# Side-chain changes in a minibinder against a MarR family regulator

This site asks a binder to cover exposed hydrocarbon while also satisfying the charged and polar groups around it. The target, a bacterial MarR family EPS-associated transcriptional regulator, presents leucines, a methionine and tyrosines among arginines, a lysine and several amides, spread over helices and strands. All structures and outcomes described here are computed, and none is measured.

Target sequence: MSDSPAEIFHDPAPDPAHYALLKLIEANPDISQRELARQMGVSLGKANYCLKALMEKGFVKLENFRNSSNKLAYAYLLTPAGLEEKARVTLAFLRRKEREYETIKDEISRLRVEVQSLDAAREGDDLNAPCR

Starting binder sequence: SRVIRLARRVAARAVRRMRRYIRAHPRASRDELEDRAEEINDEAAGAIFEILEREAGPGASPALRRQVRDLIFELYRRNLREIARAQ

The two are predicted to dock like this:
């Protein structure tokens, strides 16, 4: 099992499962592994594995506290490194979405040129003139 | 270490509790089994943290805390395997 940061966040593209897990933990430290799996759309075993991997990287810690019944319970917390990693991953996803937008924008531009060429060809036929 | 030995006994007990529940509820859905496993695992994790606090106190080494964390996660996986075998 590889646990290197490069493999978790392979290439410039961040792992969507790890990003989702960091966001869910930040929003709800009391979240259970079952609820993490459900909200991530993954198996409970996958959620357990991802959570353990982030803990081994030092991004998430298991913290105990005394609940209202004076019993020890636990929560998942982002460490300072985990908060920094969440910010990095969020920015990486934004940049990826911006690239996708530019690609779609370019495709639309090419289609508009193609439609203009079809219209010019029809106009040329109607006017009995060479292509415009 | 003593913490890990005691914690392993708690985890073994939790697995036996899950097995007993599965046998007692042959018609339980996967969702019902996972709900019960969560309850059993959370109670065991609490008991394991009580052992850590009692035996090592607030000065427990990072290595010991990591071992306790790993044992708790192993318990969670163990009970998922118990559910999978019942399906």
């Amino acid at each position: 099992m590889s646990d290197s940061p490069a493999e978790i966040f392979h290439d410039p593209a961040p792992d969507p499962a790890h990003y989702a897990l960091l966001k869910l933990i930040e929003a709800n430290p009391d979240i259970s592994q079952r609820e993490l799996a459900r909200q991530m759309g993954v198996s409970l075993g996958k959620a357990n594995y991802c959570l353990k991997a982030l803990m081994e990287k030092g991004f998430v810690k298991l913290e105990n506290f005394r609940n209202s019944s004076n019993k020890l319970a636990y929560a998942y917390l982002l460490t300072p490194a985990g908060l920094e990693e969440k910010a990095r991953v969020t920015l990486a996803f934004l940049r990826r979405k911006e690239r996708e937008y530019e690609t779609i924008k370019d495709e639309i531009s090419r289609l508009r040129v193609e439609v203009q060429s079809l219209d010019a060809a029809r106009e040329g036929d109607d006017l009995n003139a060479p292509c415009r | 270490s003593r913490v890990i030995r005691l914690a392993r006994r708690v985890a073994a007990r939790a697995v036996r509790r899950m097995r007993r529940y599965i046998r007692a509820h042959p018609r339980a859905s996967r969702d019902e089994l996972e709900d019960r496993a969560e309850e059993i695992n959370d109670e065991a994790a609490g008991a394991i943290f009580e052992i850590l606090e009692r035996e090592a106190g607030p000065g427990a080494s990072p290595a010991l805390r990591r071992q306790v964390r790993d044992l708790i996660f192993e318990l969670y996986r163990r009970n998922l395997r118990e559910i999978a075998r019942a399906q």

The binder has 87 residues and meets the target with its second and third helices. Helix 2 runs from the target's R34 to the strands carrying L62, N64, R66, L72 and Y74. Helix 3 lies against the target's helical residues L44, N48, L51, K52 and M55. Mutations always refer to the binder, and each variant is made from the best design so far.

1. E34D/F73H shortens an acid and makes an aromatic ring smaller and more polar. Binder E34 pairs with target R34 and rests against L44, while binder F73 sits among target N48, L51, K52, M55 and Y76. The variant scores below the starting design. It has no reliable placement on the target, so new contacts cannot be read. Either shorter reach or poorer hydrophobic cover could be responsible.

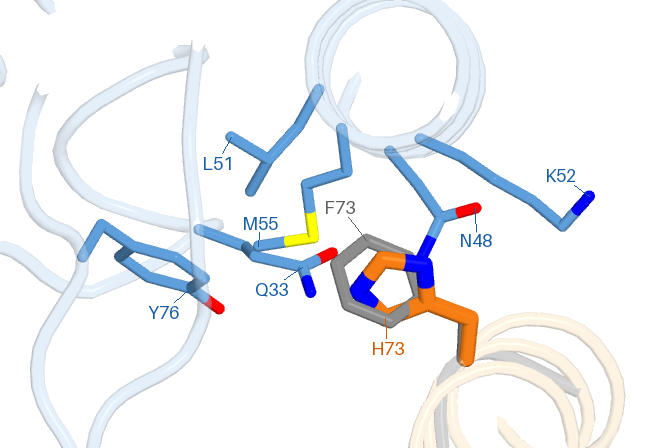
F73H is laid onto the earlier design's pose near target N48, L51, K52 and M55, with the old side chain gray, the new one orange and target residues blue. These views use one predicted model apiece and draw its polar contacts as dashes; the text counts only contacts that most of the models share.

2. E34L/D70Q removes two negative charges: binder E34, beside target R34 and L44, and binder D70, which lies near the like-charged target E56. The modelled interface deteriorates, and the binder's position becomes uncertain. Leucine cannot form the salt bridge to R34, which may outweigh any relief of repulsion at position 70, though the two effects are not separated.

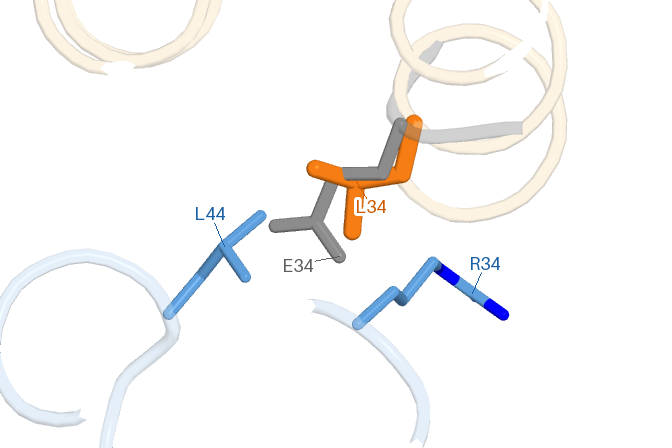
E34L is laid onto the earlier design's pose beside target R34 and L44.

3. D31V/F73L puts aliphatic side chains in place of binder D31, a salt-bridge partner of target R34, and binder F73, the ring against target L51, K52 and M55. The pair is predicted to destabilize the complex. No dependable arrangement emerges. Valine gives up the charge and leucine offers less surface than phenylalanine, so either could contribute.

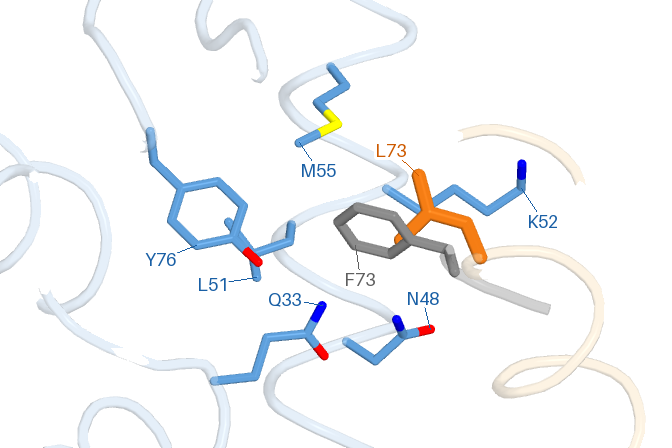
F73L is shown among target Q33, N48, L51, K52, M55 and Y76.

4. D35N neutralizes another helix 2 acid that forms a salt bridge with target R34. The variant scores about level with the starting design, which is retained. N35 lies against the arginine and hydrogen bonds to it. A neutral acceptor of the same size appears to be enough here, perhaps because neighboring acids still balance the charge.

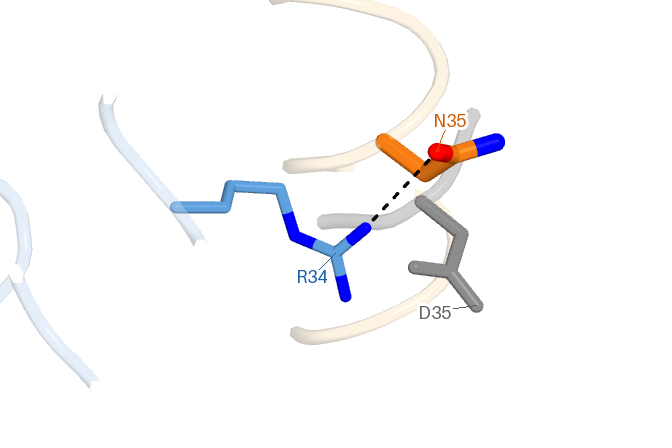
D35N is shown next to target R34.

5. Y76D/L80Y alters the far end of helix 3. Binder Y76 touches target Q33 and hydrogen bonds to target Y74, and binder L80 contacts target L44. This variant scores below the starting design, and the model cannot place it with confidence. Aspartate may bring a poorly solvated charge into the interface, or the larger tyrosine may fit badly against L44.

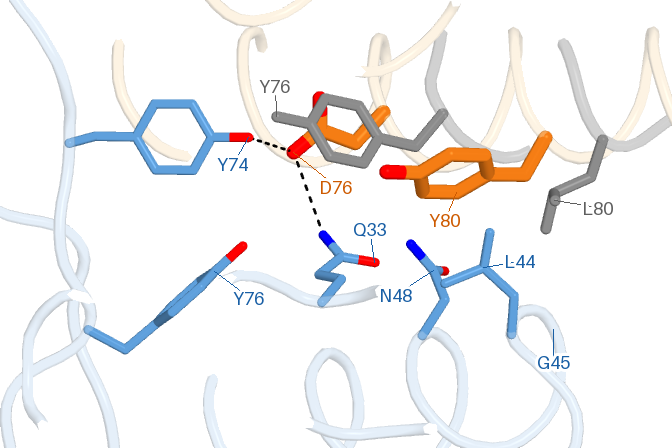
Y76D and L80Y are shown near target Q33, L44, N48 and Y74.

6. D31E adds one methylene to a binder acid that pairs with target R34. The modelled interface deteriorates, leaving no trustworthy binding geometry. Because this mutation stands alone and preserves charge, it suggests that position 31 is sensitive to side-chain length or to the local conformation that aspartate supports.

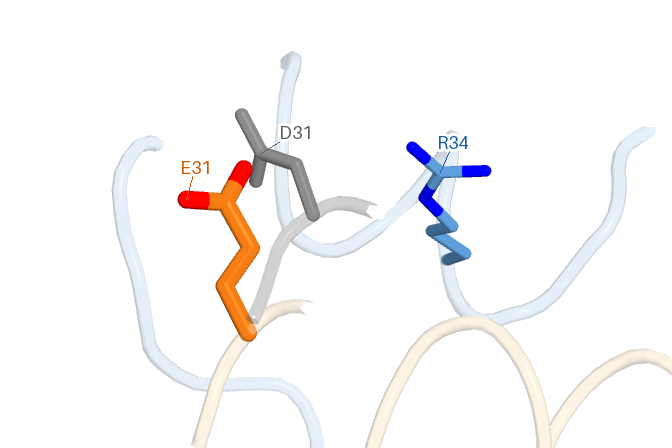
D31E is shown beside target R34.

7. R69Y/F73Y places two tyrosines on neighboring turns of helix 3. Binder R69 leans on target M55, and binder F73 covers the adjoining patch around L51 and K52. Together the mutations are predicted to destabilize the complex. Without a settled structure the cause is unclear, but two bulky rings could crowd M55, or a hydroxyl could be buried without a partner.

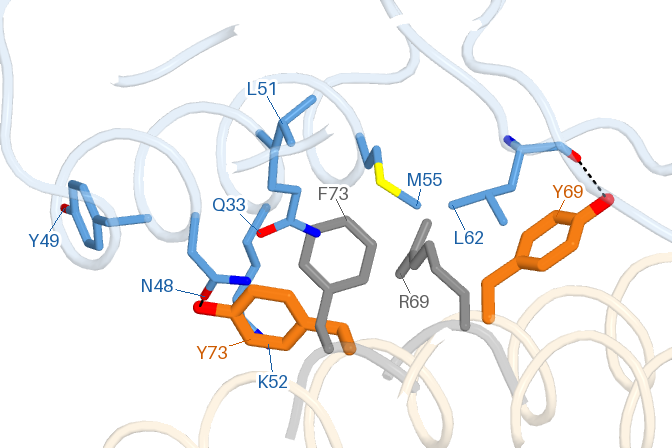
F73Y and R69Y are shown near target N48, L51, K52, M55 and L62.

8. F49M/R69E exchanges a ring for a flexible chain and reverses a charge. Binder F49 contacts target L62, N64, L72 and Y74 on the strands, while binder R69 contacts target M55. The modelled interface improves, and this becomes the best design so far. E69 touches both M55 and L62 and hydrogen bonds to the L62 backbone. M49 only grazes L62, and binder E53 loses its salt bridge to target R66. The contacts point toward E69 as the helpful change, but neither mutation is tested alone.

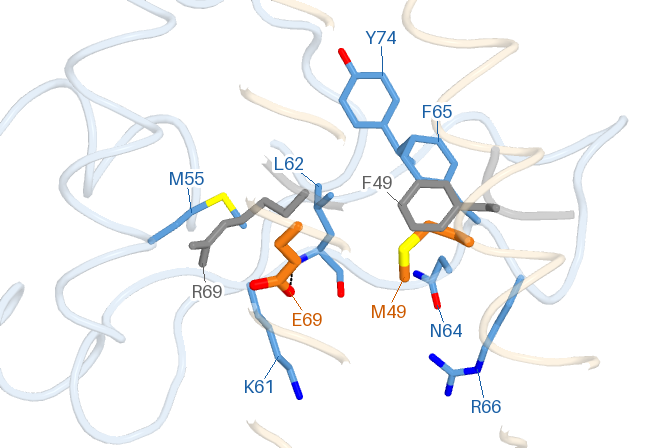
F49M and R69E are shown with target M55, L62, N64, R66 and Y74.

9. F73Q substitutes a polar amide for the binder ring that has been covering target L51, K52 and M55. The variant scores below the best design so far. Q73 hydrogen bonds to target Q33 and N48 and still touches M55, but it no longer lies against L51 or K52. The new hydrogen bonds apparently do not repay the loss of broad nonpolar contact.

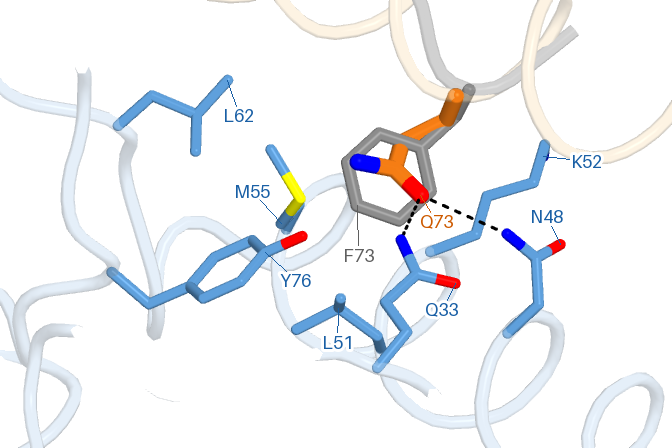
F73Q is shown among target Q33, N48, L51, K52 and M55.

10. E53L/F73K replaces binder E53, currently without a steady target contact, and puts a positive charge in place of the binder ring beside target L51, K52 and M55. The modelled interface deteriorates sharply, and no credible docking remains. Lysine would sit on a largely nonpolar patch next to the like-charged K52. That is a plausible cause, although E53L may contribute.

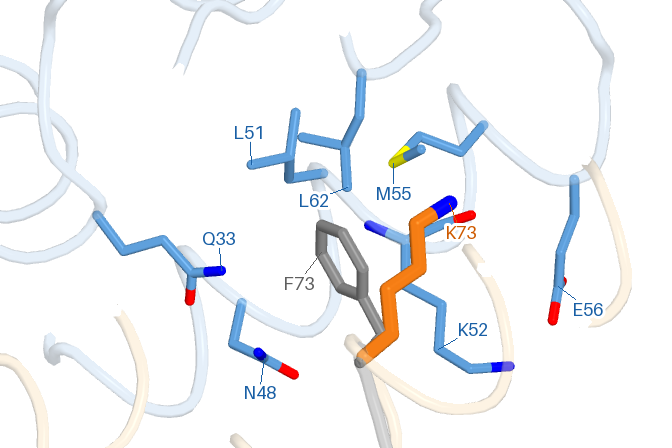
F73K is laid onto the earlier design's pose near target L51, K52, M55 and E56.

11. M49W introduces the largest aromatic side chain where the binder's methionine only brushes target L62. It is predicted to destabilize the complex, and the model gives no firm position for the binder. The space over the strands accommodates phenylalanine in the starting design, so the indole may be too large or awkwardly shaped for it.

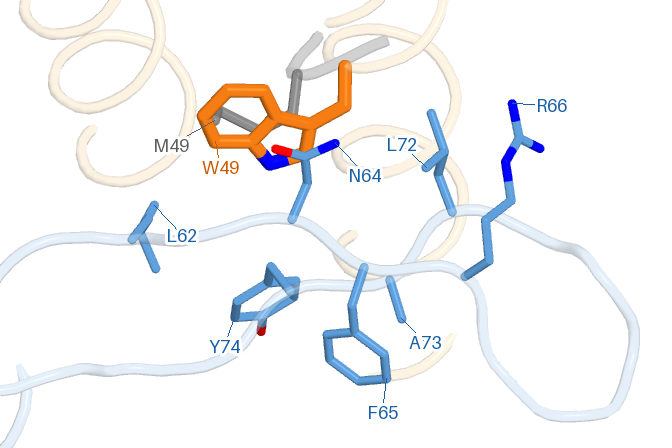
M49W is shown against target L62, N64, R66, L72 and Y74.

12. A11L/M49F enlarges a helix 1 residue that makes no lasting target contact and restores phenylalanine where binder M49 skims target L62. The variant scores far above the best design so far and takes its place, with E69 retained. F49 again spans target L62, N64, L72 and Y74. Binder E50 and E53 both gain salt bridges to target R66, while binder D42 stops resting against target Y74. The ring probably seats helix 2 on the strands. L11 stays clear of the target but could support the binder's fold, so the credit cannot be divided.

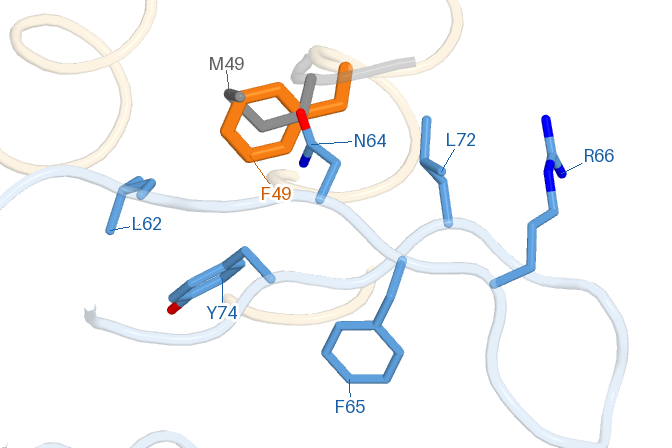
M49F is shown against target L62, N64, R66, L72 and Y74.

13. E34K/E38D reverses one helix 2 charge and shortens another acid. Binder E34 now contacts target L44, while binder E38 hydrogen bonds to target S32 and lies against R34 in a salt bridge. The pair is predicted to destabilize the complex severely, and the binding geometry is unresolved. Lysine could repel R34, and aspartate may fall short of the partners that E38 reaches.

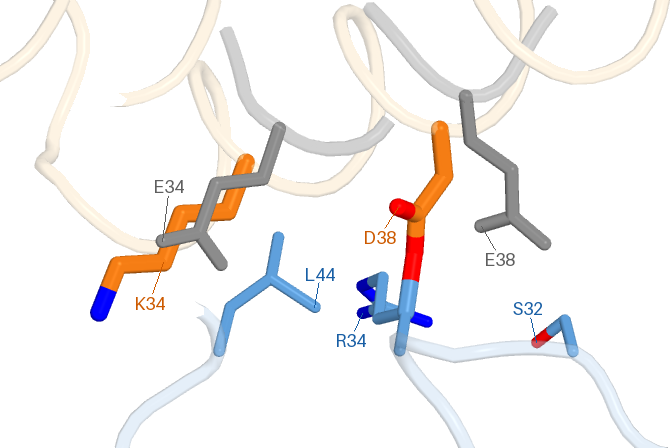
E38D and E34K are shown with target S32, R34 and L44.

14. E53Y places an aromatic ring where the binder's glutamate pairs with target R66. The modelled interface is essentially unchanged in quality, and the mutation is not carried forward. Y53 lies against target N64 and L72. The added surface seems to offset the lost salt bridge, suggesting that this position can contribute in more than one way.

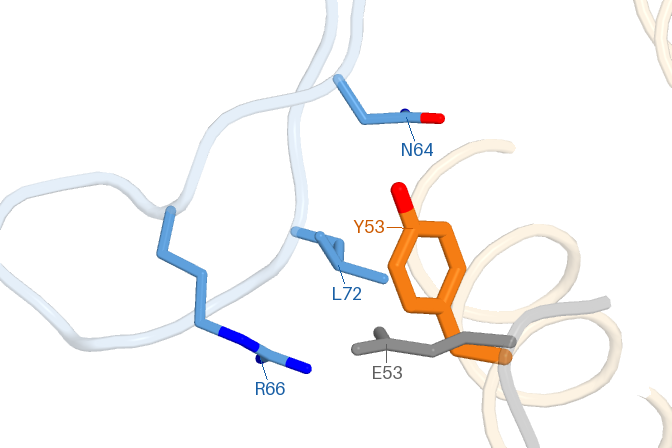
E53Y is shown near target N64, R66 and L72.

15. Y76M replaces the binder tyrosine, whose steady contact at this stage is target Q33, with a flexible nonpolar chain. The mutation is predicted to stabilize the complex and joins L11 and E69 in the best design so far. M76 settles against target L44 and N48, and binder E38 gains a hydrogen bond to the target's R34 backbone. Methionine probably conforms to this helical surface better than a rigid ring does.

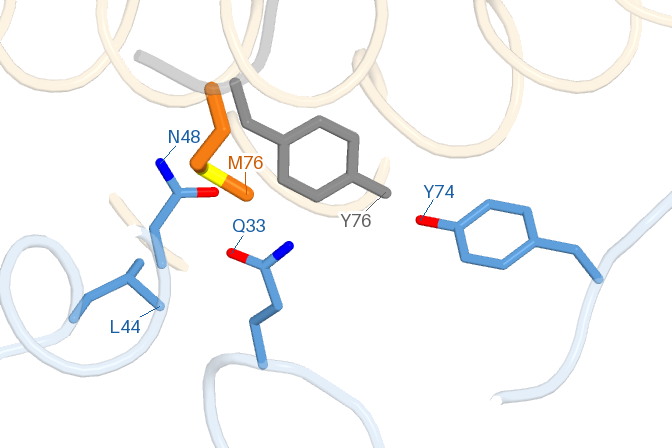
Y76M is shown among target Q33, L44, N48 and Y74.

16. E34D/F73L shrinks binder E34, which touches target L44, and binder F73, which covers target L51, K52 and M55. The variant scores far below the best design so far. D34 contacts R34 instead of L44. L73 keeps K52 and M55 and makes a backbone hydrogen bond to N48, but loses L51. Elsewhere, binder D42 and E69 gain hydrogen bonds, while binder E38 and R65 lose theirs to the target backbone. Leaving two target leucines less covered may be the main cost, with neither mutation isolated.

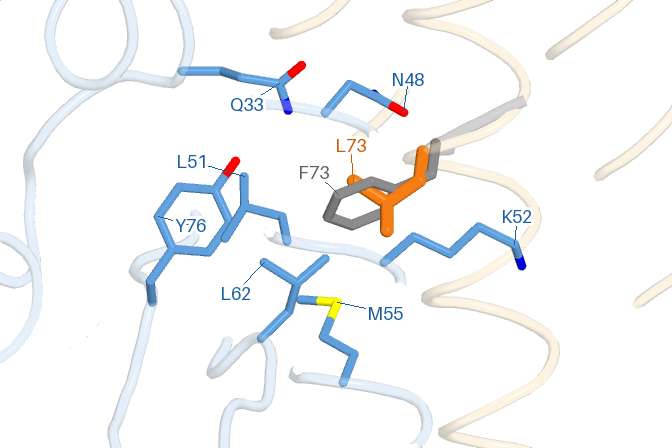
F73L is shown among target N48, L51, K52, M55 and Y76.

17. E34I/E53A removes the binder acid that rests on target L44 and the one that pairs with target R66. The modelled interface deteriorates greatly, and the binder cannot be located reliably. Both ends of the helix 2 contact lose a charge. Isoleucine also tends to suit helices less well than glutamate, and alanine offers little of the replacement surface that Y53 supplies.

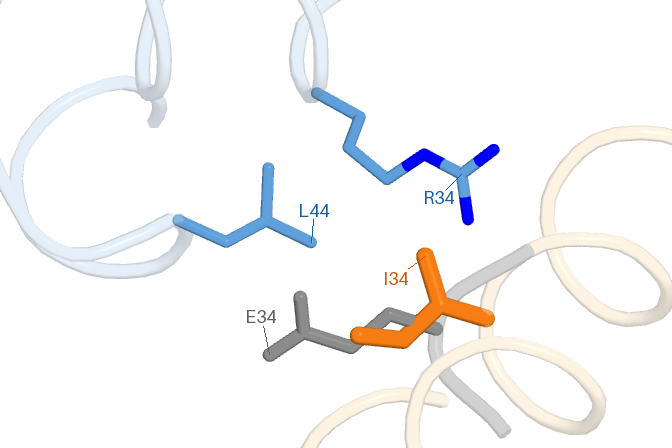
E34I is shown beside target R34 and L44.

18. E34M alone exchanges the binder glutamate against target L44 for a neutral, unbranched chain of similar length. It is predicted to destabilize the complex strongly, with no well-defined binding mode. The L44 contact does not explain this, since methionine should suit a leucine. The carboxylate may matter for the electrostatics around target R34 even without a steady salt bridge, which would also fit the leucine, isoleucine and lysine variants. The aspartate variants hint that length matters too, though both also change F73.

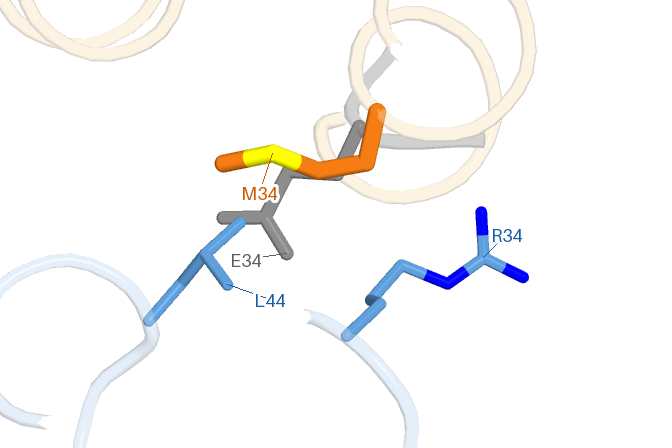
E34M is shown beside target R34 and L44.

19. D31E/E50D lengthens one acid and shortens another. Binder D31 pairs with target R34, while binder E50 pairs with target R66 and touches L72. The variant scores far below the best design so far. E31 hardly reaches R34, and D50 keeps its salt bridge but loses L72, as does binder F49. Binder E38 and R65 lose hydrogen bonds to the target backbone, and new contacts from binder E38, E69 and F73 evidently do not compensate. D31E is unfavorable by itself in variant 6, so the cost of E50D remains uncertain.

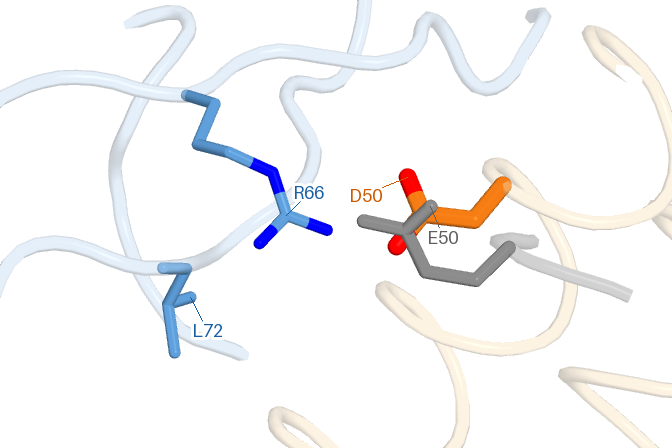
E50D is shown next to target R66 and L72.

The best design overall is variant 15, which differs from the start by A11L/R69E/Y76M. It scores far above the starting design, and its interface is predicted with confidence.

Final binder sequence: SRVIRLARRVLARAVRRMRRYIRAHPRASRDELEDRAEEINDEAAGAIFEILEREAGPGASPALRRQVEDLIFELMRRNLREIARAQ

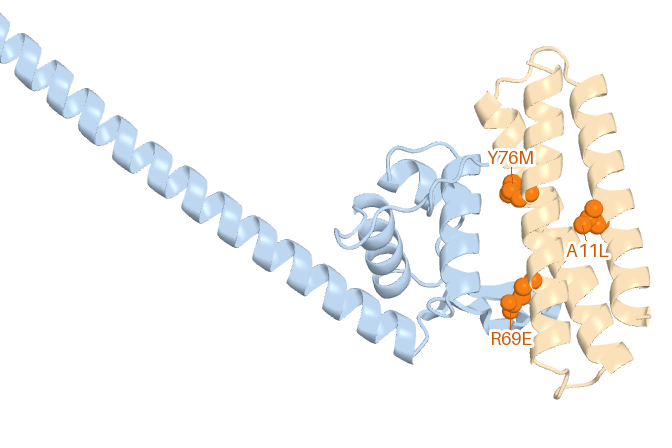
The whole final complex is shown with the target pale blue, the binder pale orange and the side chains that differ from the start as orange spheres.

For this target, the predictions favor two phenylalanine anchors. Binder F49 covers target L62, N64, L72 and Y74, where methionine makes little contact and tryptophan is disfavored. Binder F73 covers target L51, K52 and M55. Every variant that replaces F73 scores lower, although only glutamine is tested alone. Nearby, the predictions prefer flexible, nonpolar methionine at binder position 76, which shares target L44 with binder L80.

Around the anchors, the modelled interface favors acids of particular lengths. Near target R34, these are the binder's D31, E34 and E38, with the clearest evidence for the first two, while position 35 also accepts asparagine. Binder E50 and E53 pair with target R66, and tyrosine serves about equally well at 53. Binder E69, which lies against target M55 and L62, and the noncontacting L11 each enter in a favorable pair of mutations, so their separate value is unknown. The predictions argue against neutralizing or reversing the binder's charge at 34, making 73 polar, overfilling 49, or treating aspartate and glutamate as interchangeable.